Q: The target is a Bradyrhizobium protein containing a HicB-like antitoxin domain: MDVTYYVALPFVIADDGLAAGEAVECLSANAAVMRAEALSRKPGCAGAVAFSRTGDPSSGDFSDAKLIRKFGEVPDDLSTL

The starting design is an 86-residue minibinder: EIGEAERFLRELDRMVRRALRIDRAAGLAFGLLKDVIARYLREAKAAVGRDPRRVRALVRKIRRKRREFRREFREFMERARRRMNQ

The two are predicted to dock like this:
Amino acid sequence: MDVTYYVALPFVIADDGLAAGEAVECLSANAAVMRAEALSRKPGCAGAVAFSRTGDPSSGDFSDAKLIRKFGEVPDDLSTL
Amino acid sequence: EIGEAERFLRELDRMVRRALRIDRAAGLAFGLLKDVIARYLREAKAAVGRDPRRVRALVRKIRRKRREFRREFREFMERARRRMNQ
Repeated sequence: MDVTYYVALPFVIADDGLAAGEAVECLSANAAVMRAEALSRKPGCAGAVAFSRTGDPSSGDFSDAKLIRKFGEVPDDLSTL
Repeated sequence: EIGEAERFLRELDRMVRRALRIDRAAGLAFGLLKDVIARYLREAKAAVGRDPRRVRALVRKIRRKRREFRREFREFMERARRRMNQ
């Protein structure tokens, strides 16, 4: 049975660009958007994205991610998904 | 070069699945990063024999992303191990 999960993922400055920080699971698309915006405002955080994936948590098979919103500075290669 | 990158994607898939068992949000995030690398590889394959400059640029991006992914995965695993030992 497929389930959709929502995630907010911050990006922080690292030596060779932007690095992903700790992901946060959210209960809805709107919650992930709000959390990503909040994360993007924290000191040390360059930006964040809200995204979803749909799949079967028991098998670990998930679809491609769907980007919902971007805040601040995120890797440019995310826009091409 | 392409074959090396394909072996790397199979390794990444195993790492993503491992992360999913430990921390679902982290595993989903690593899956997003793997998707970016997979897209670069598809583009590099499409450029082989037609645009060697683009193939070289894409391979360089894949190598950089591989280093970033490995660093972030190592940091994730260290945090997970510390939490288990508490």

Where do they meet?

A: The structures and binding outcomes here are all computed, not measured. The binder's second helix lies across a hydrophobic target surface that includes Val7, Phe51, Phe62, Leu78 and Leu81, bordered by the charged Glu25, Arg53 and Asp77. Its first helix reaches the target around Gly60, and its third runs past target Asp16 to Glu22.

Q: Binder Ala25 rests against target Ala23, Val24 and Glu25, while binder Arg79 grazes target Glu22. Does glutamate in place of Ala25, with aspartate in place of Arg79, weaken or strengthen the association?

A: It greatly weakens predicted binding, and no reliable complex emerges. Both new acids would face target glutamates, so either could cause repulsion. The starting design remains the current lead.

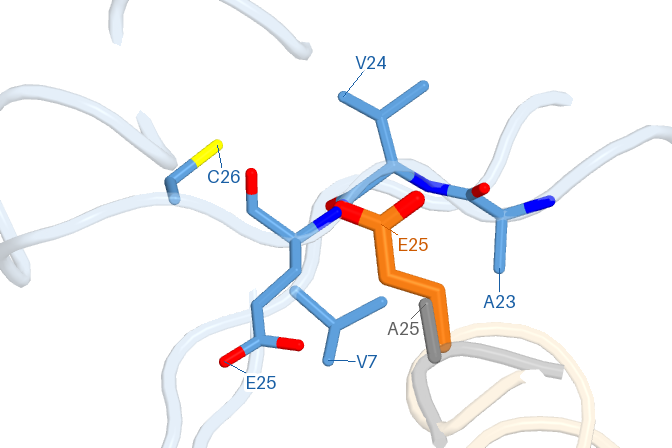
Glutamate (orange) in place of Ala25 (gray), overlaid on the earlier pose, with target Ala23, Val24 and Glu25 in blue. Only one of the repeated predictions is pictured each time, with dashes for its possible hydrogen bonds; the description keeps to bonds found in a majority of the models.

Q: Binder Glu72 contacts target Ala19 and Ala20, hydrogen-bonding to the latter's backbone. If I put valine in place of Glu72, does binding go down?

A: No, it is predicted to hold steady. Valine only brushes target Ala20, suggesting the hydrogen bond is dispensable. The mutation is not kept.

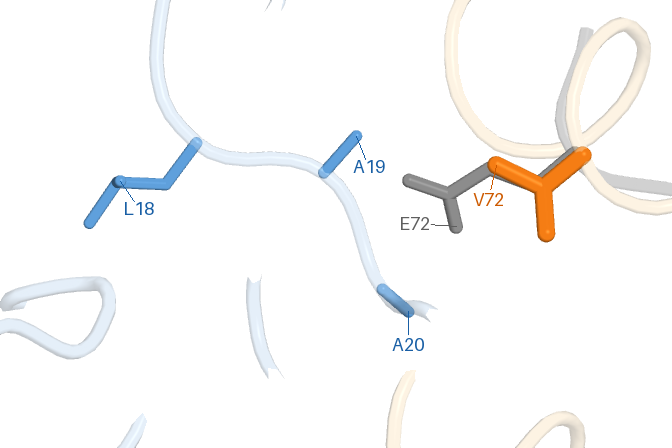
Valine in place of Glu72, beside target Ala19 and Ala20.

Q: Binder Leu32 nestles among target Phe51, Leu78 and Leu81. Assess whether isoleucine in place of Leu32 damages binding.

A: It doesn't; modelled binding is stable. Isoleucine keeps target Phe51 and trades the leucines for Ala65, so an equally large hydrophobic group apparently suffices. The current lead stays.

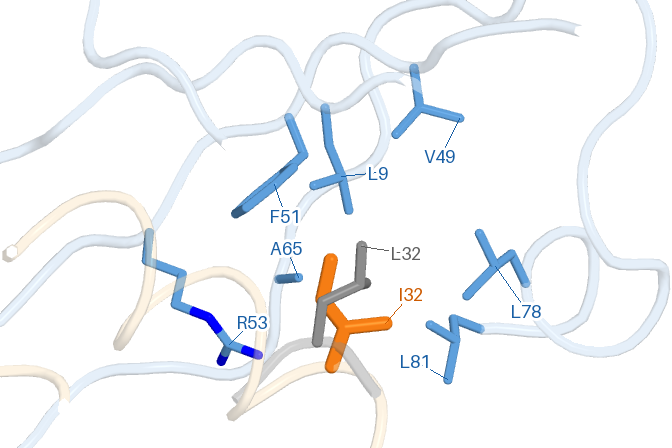
Isoleucine in place of Leu32, with target Phe51, Ala65, Leu78 and Leu81.

Q: Binder Arg17 and Lys65 form salt bridges with target Asp61 and Asp77 respectively, and binder Val36 touches target Asp77 and Leu81. What is the expected effect of valine in place of Arg17, leucine in place of Val36 and isoleucine in place of Lys65?

A: They are expected to diminish binding. Leucine preserves its position's contacts, but both salt bridges disappear, which is the likelier cost.

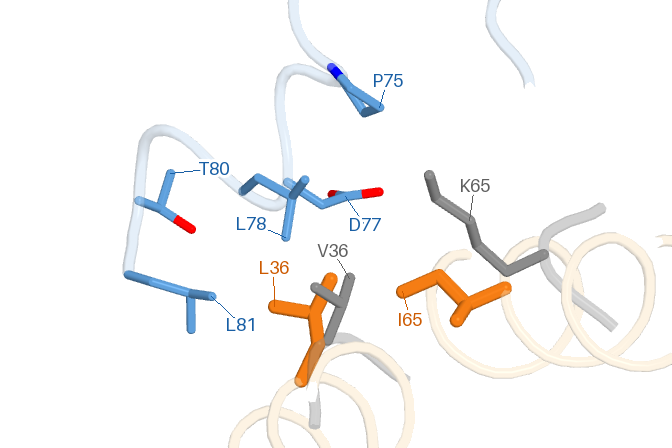
Leucine in place of Val36 and isoleucine in place of Lys65, near target Asp77 and Leu81.

Q: Binder Leu20 leans on target Gly60 and Phe62, and binder Ala26 skims target Ala23. Is valine in place of Leu20, with lysine in place of Ala26, deleterious?

A: Yes, by prediction. The shorter valine hardly reaches target Phe62, lysine makes only glancing contacts, and binder Tyr40 loses target Asp77. Looser packing may be responsible.

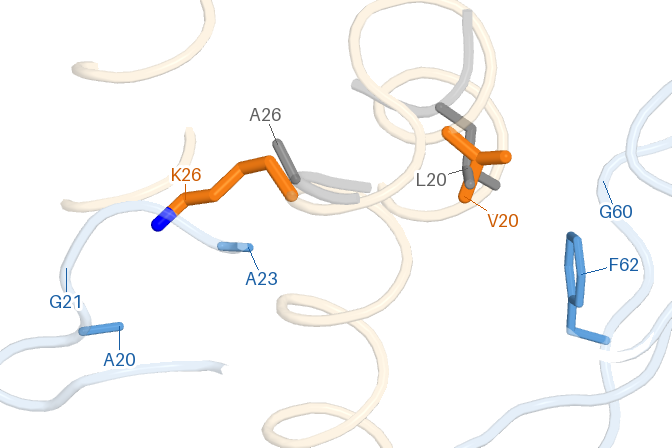
Valine in place of Leu20 and lysine in place of Ala26, with target Ala23, Gly60 and Phe62.

Q: Binder Leu28 sits among target Tyr5, Val7, Phe51, Arg53 and Phe62, while binder Lys65 and Arg71 pair with target Asp77 and Asp16. Do proline in place of Leu28, arginine in place of Lys65 and asparagine in place of Arg71 weaken or strengthen the association?

A: They sharply weaken it in the model, leaving the binder's placement uncertain. Proline is the main suspect, since it removes a central side chain and tends to break helices.

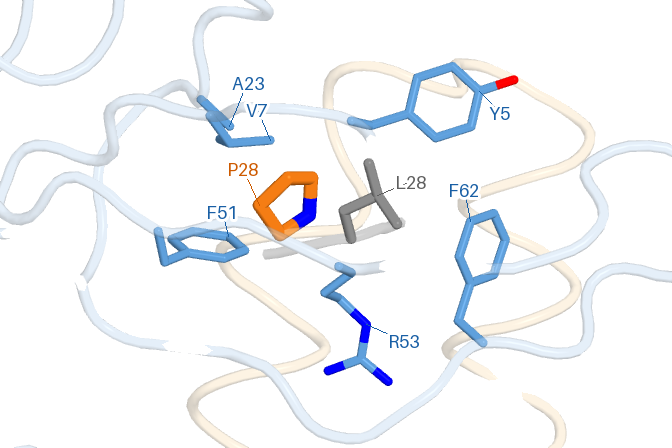
Proline in place of Leu28, overlaid on the earlier pose, with target Tyr5, Phe51 and Phe62.

Q: Binder Arg83 forms a salt bridge with target Glu22. If I introduce lysine in place of Arg83, does binding drop?

A: No, predicted binding holds. Lysine finds no lasting contact, so that bridge seems to matter little. The current lead keeps arginine.

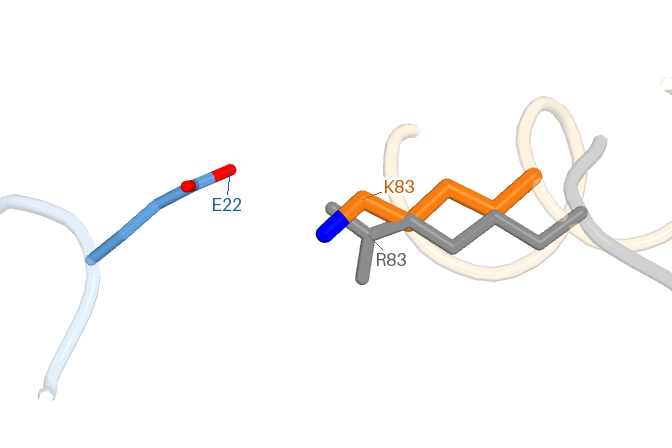
Lysine in place of Arg83, with target Glu22.

Q: Binder Ala29 touches target Leu9, binder Arg67 has no steady partner, and binder Glu72 meets target Ala19 and Ala20. Assess whether leucine in place of Ala29, glutamine in place of Arg67 and tyrosine in place of Glu72 damage binding.

A: They do; computed binding suffers. Leucine still meets target Leu9 and tyrosine target Ala20, but binder Arg71 loses its salt bridge. The added bulk may shift the helices.

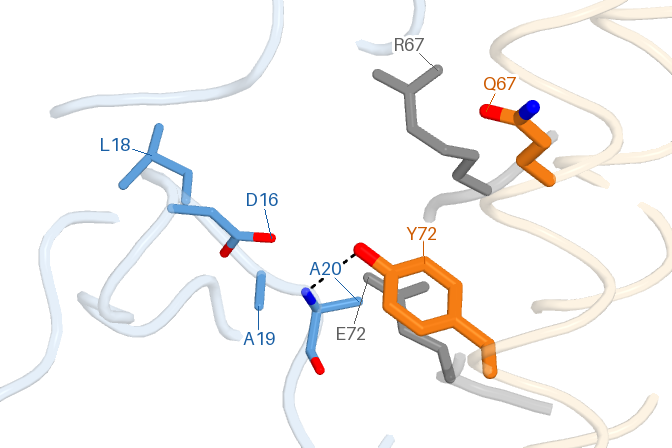
Tyrosine in place of Glu72 and glutamine in place of Arg67, with target Asp16, Ala19 and Ala20.

Q: Is aspartate in place of Leu32, the binder residue against target Phe51, Leu78 and Leu81, deleterious?

A: Yes, severely so in the prediction, which yields no trustworthy arrangement. Burying a charge in that hydrophobic pocket probably costs too much.

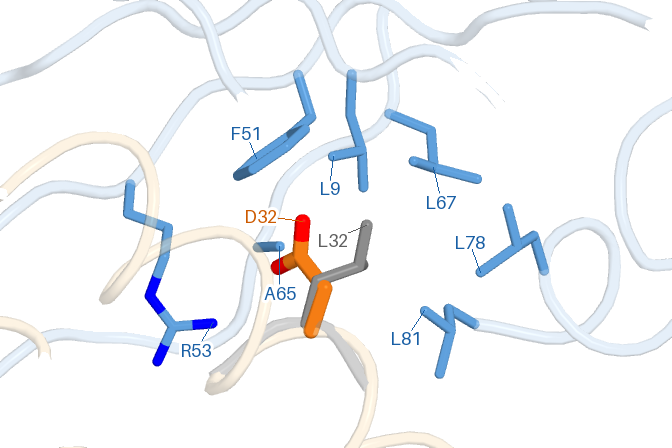
Aspartate in place of Leu32, overlaid on the earlier pose, with target Phe51, Leu78 and Leu81.

Q: Binder Gly31 scarcely reaches target Arg53. What should I expect from leucine in place of Gly31?

A: It is expected to enhance binding. Leucine lies against target Arg53 and Phe62, probably filling space that glycine leaves empty, and it also suits a helix better. This variant becomes the current lead.

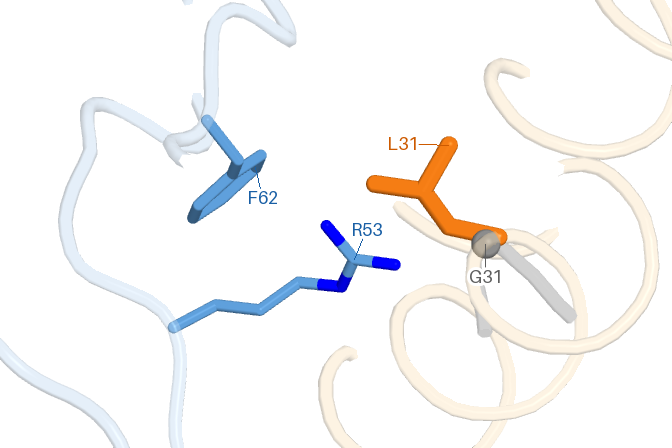
Leucine in place of Gly31, beside target Arg53 and Phe62.

Q: Binder Arg24 touches target Tyr5 and Pro57 and pairs with target Glu25. Binder Leu32 occupies its pocket, and binder Arg79 grazes target Glu22. Are leucine in place of Arg24, valine in place of Leu32 and lysine in place of Arg79 deleterious?

A: Yes, predicted binding falls. Leucine keeps the packing without the salt bridge, valine retains only target Phe51, and lysine stays marginal. Either loss could matter.

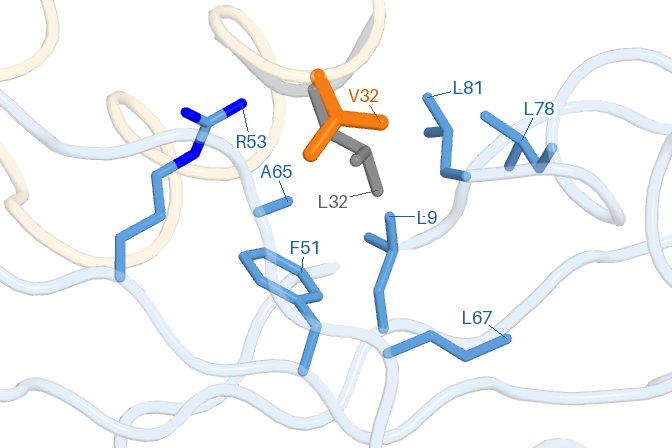
Valine in place of Leu32, with target Phe51, Leu78 and Leu81.

Q: Binder Ala26 skims target Ala23, and binder Lys65 pairs with target Asp77. Does leucine in place of Ala26, with methionine in place of Lys65, weaken or strengthen the association?

A: It greatly weakens the modelled association. Methionine touches target Asp77 but cannot balance its charge, and leucine gains nothing. The lost bridge may contribute, though the contacts hardly explain so large a drop.

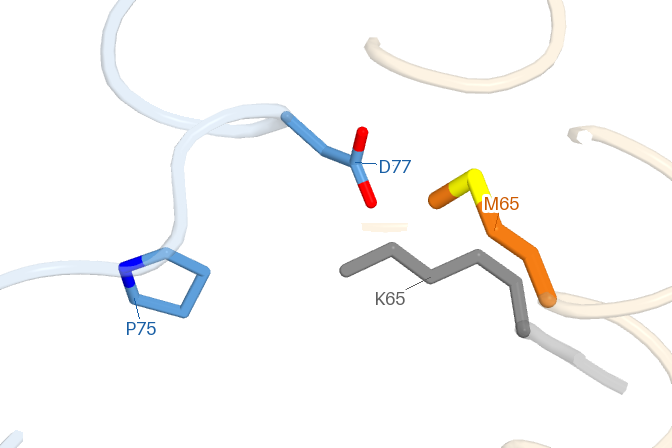
Methionine in place of Lys65, near target Pro75 and Asp77.

Q: Binder Arg24 pairs with target Glu25, binder Leu32 fills its pocket, and binder Arg39 hydrogen-bonds to the backbone of target Thr80. With glutamine in place of Arg24 and glutamate in place of both Leu32 and Arg39, does binding go down?

A: Yes, it is predicted to drop steeply, with no dependable complex. A buried charge at binder position 32 is the likely cause, as with aspartate.

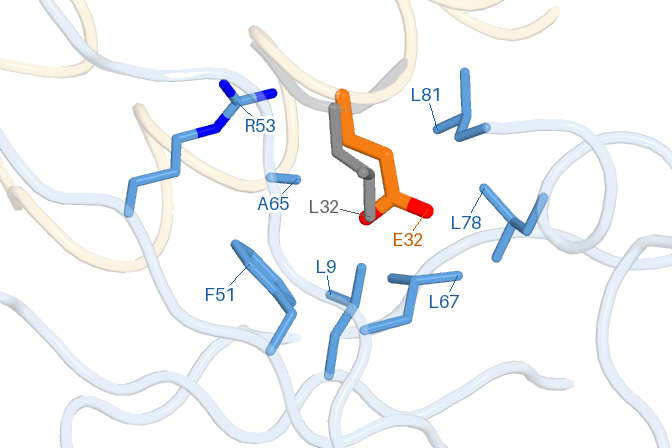
Glutamate in place of Leu32, overlaid on the earlier pose, with target Phe51, Leu78 and Leu81.

Q: Assess whether valine in place of Leu32, in that pocket, and arginine in place of Lys65, the partner of target Asp77, damage binding.

A: They do; predicted binding suffers. Arginine preserves the salt bridge, while valine again holds only target Phe51. Being smaller than leucine or isoleucine, it may underfill the pocket.

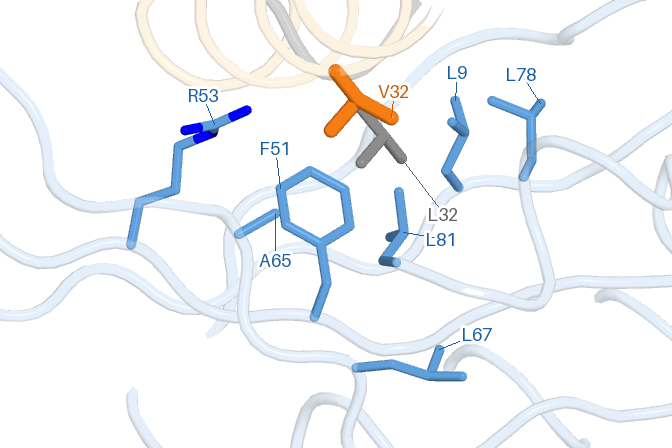
Valine in place of Leu32, with target Phe51, Ala65 and Leu81.

Q: Binder Leu33 and Glu68 lightly touch target Ala20 and Leu18 respectively. What is the expected effect of glutamine in place of Leu33 and methionine in place of Glu68?

A: They are expected to enhance binding, and both join the current lead. Glutamine only brushes target Phe11 and Ala20, while methionine settles against target Asp16 and Gly17. Packing that loop and removing a nearby like charge may help, though neither mutation is tested alone.

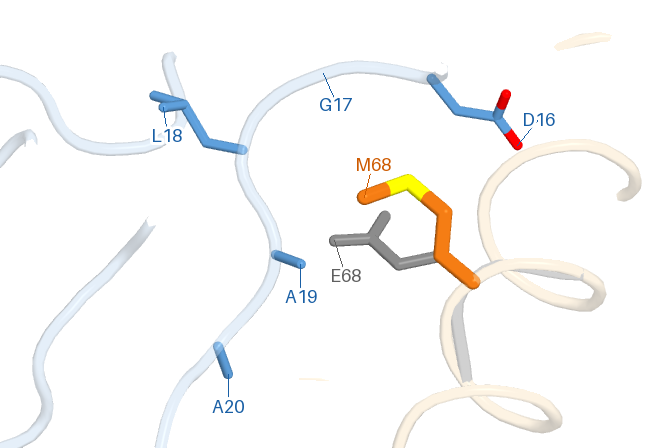
Methionine in place of Glu68, beside target Asp16, Gly17 and Leu18.

Q: Is tryptophan in place of Met68, which now rests on target Asp16 and Gly17, deleterious?

A: Yes, according to the model. Tryptophan contacts target Ala19 instead, and binder Glu72 loses that contact. The rigid ring probably follows the loop less well than flexible methionine.

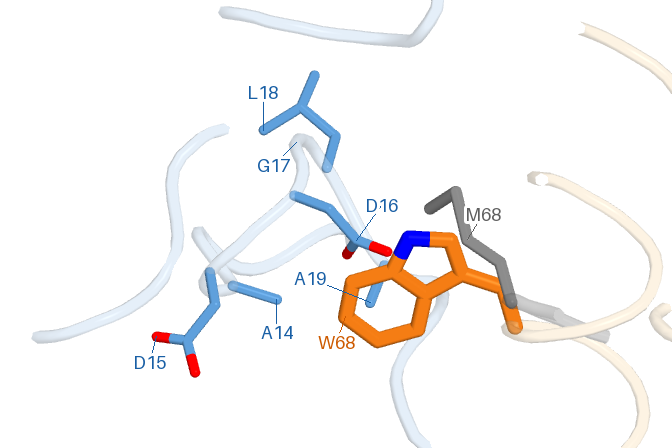
Tryptophan in place of Met68, with target Asp16, Gly17 and Ala19.

Q: Binder Arg39 lies against target Thr80 and bonds to its backbone. Does tyrosine in place of Arg39 weaken or strengthen the association?

A: It is predicted to do neither. Tyrosine keeps the packing without the hydrogen bond, which therefore seems optional. The current lead is unchanged.

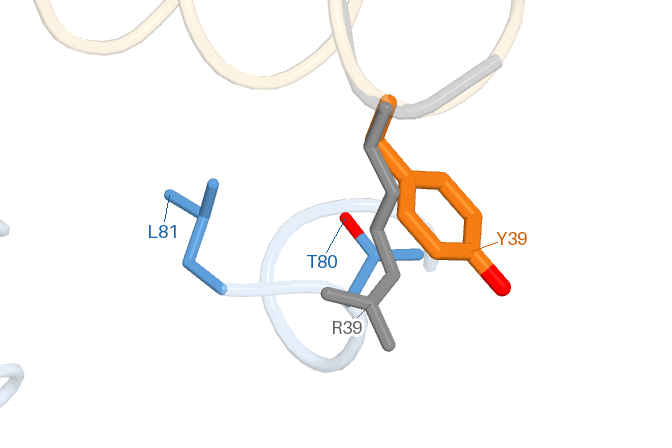
Tyrosine in place of Arg39, near target Thr80 and Leu81.

Q: Binder Arg24 meets target Tyr5, Glu25 and Pro57, and binder Ala25 fits against target Val7 and Ala23 to Glu25. If I introduce glycine in place of Arg24 and phenylalanine in place of Ala25, does binding go down?

A: Yes, computed binding drops sharply. Glycine has no steady contact, and phenylalanine moves onto target Tyr5 while keeping Val7 and Glu25. Lost arginine contacts, a floppier helix and crowding could all contribute.

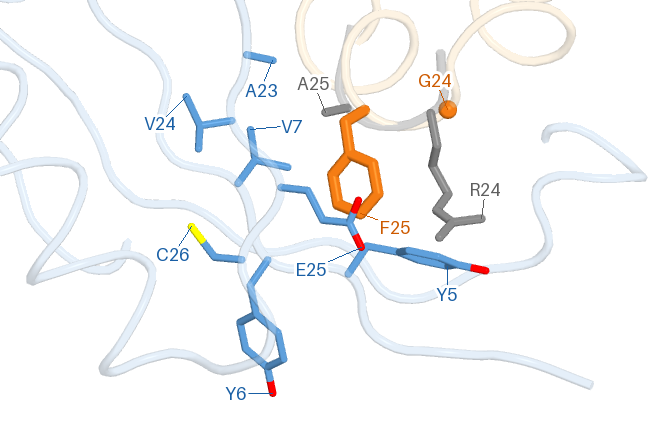
Glycine in place of Arg24 and phenylalanine in place of Ala25, with target Tyr5, Val7 and Glu25.

Q: Binder Leu9 and Arg66 have no lasting target contacts, while binder Glu72 meets target Ala19 and Ala20. Assess whether valine in place of Leu9, tyrosine in place of Arg66 and leucine in place of Glu72 damage binding.

A: They don't; predicted binding improves, and all three are kept. Valine and tyrosine gain no steady contacts, leucine rests on target Ala19, and binder Arg79 now forms a salt bridge with target Glu22. The third helix may sit better, but no single mutation can be credited.

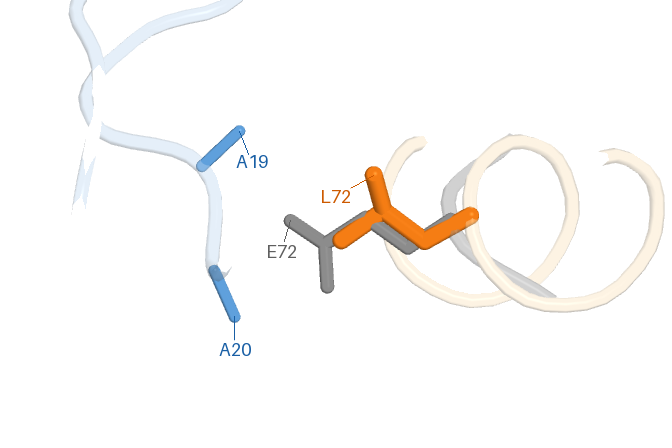
Leucine in place of Glu72, beside target Ala19 and Ala20.

Q: Which design is best overall?

A: That last variant, predicted to bind far better than the start. It carries Val9, Leu31, Gln33, Tyr66, Met68 and Leu72.

Its sequence is: EIGEAERFVRELDRMVRRALRIDRAAGLAFLLQKDVIARYLREAKAAVGRDPRRVRALVRKIRRKYRMFRRLFREFMERARRRMNQ

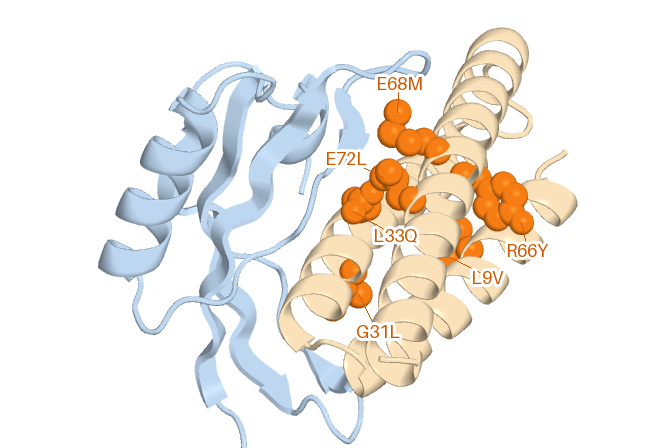
The whole final complex, with the target pale blue, the binder pale orange and side chains that differ from the start as orange spheres.

Q: What does this target want from a binder?

A: The predictions favor a hydrophobic second helix, with binder Leu28, Leu31 and Leu32 covering the surface around target Phe51 and Phe62, supported by binder Leu20 and Val36. Position 32 accepts leucine or isoleucine. Around that core, they favor positive binder residues facing target acids: Arg24 with Glu25, Lys65 with Asp77, Arg71 with Asp16 and Arg79 with Glu22. Methionine at binder position 68, and possibly leucine at 72, suit the target stretch from Asp16 to Ala19, while binder positions 39 and 83 tolerate some change.

In the binder, they disfavor an acid at 32 and tryptophan at 68. Valine at 20 or 32, proline at 28, larger residues at 25 or 26, and losing the charge at 24 or 65 also look risky, although that evidence comes only from combined mutations.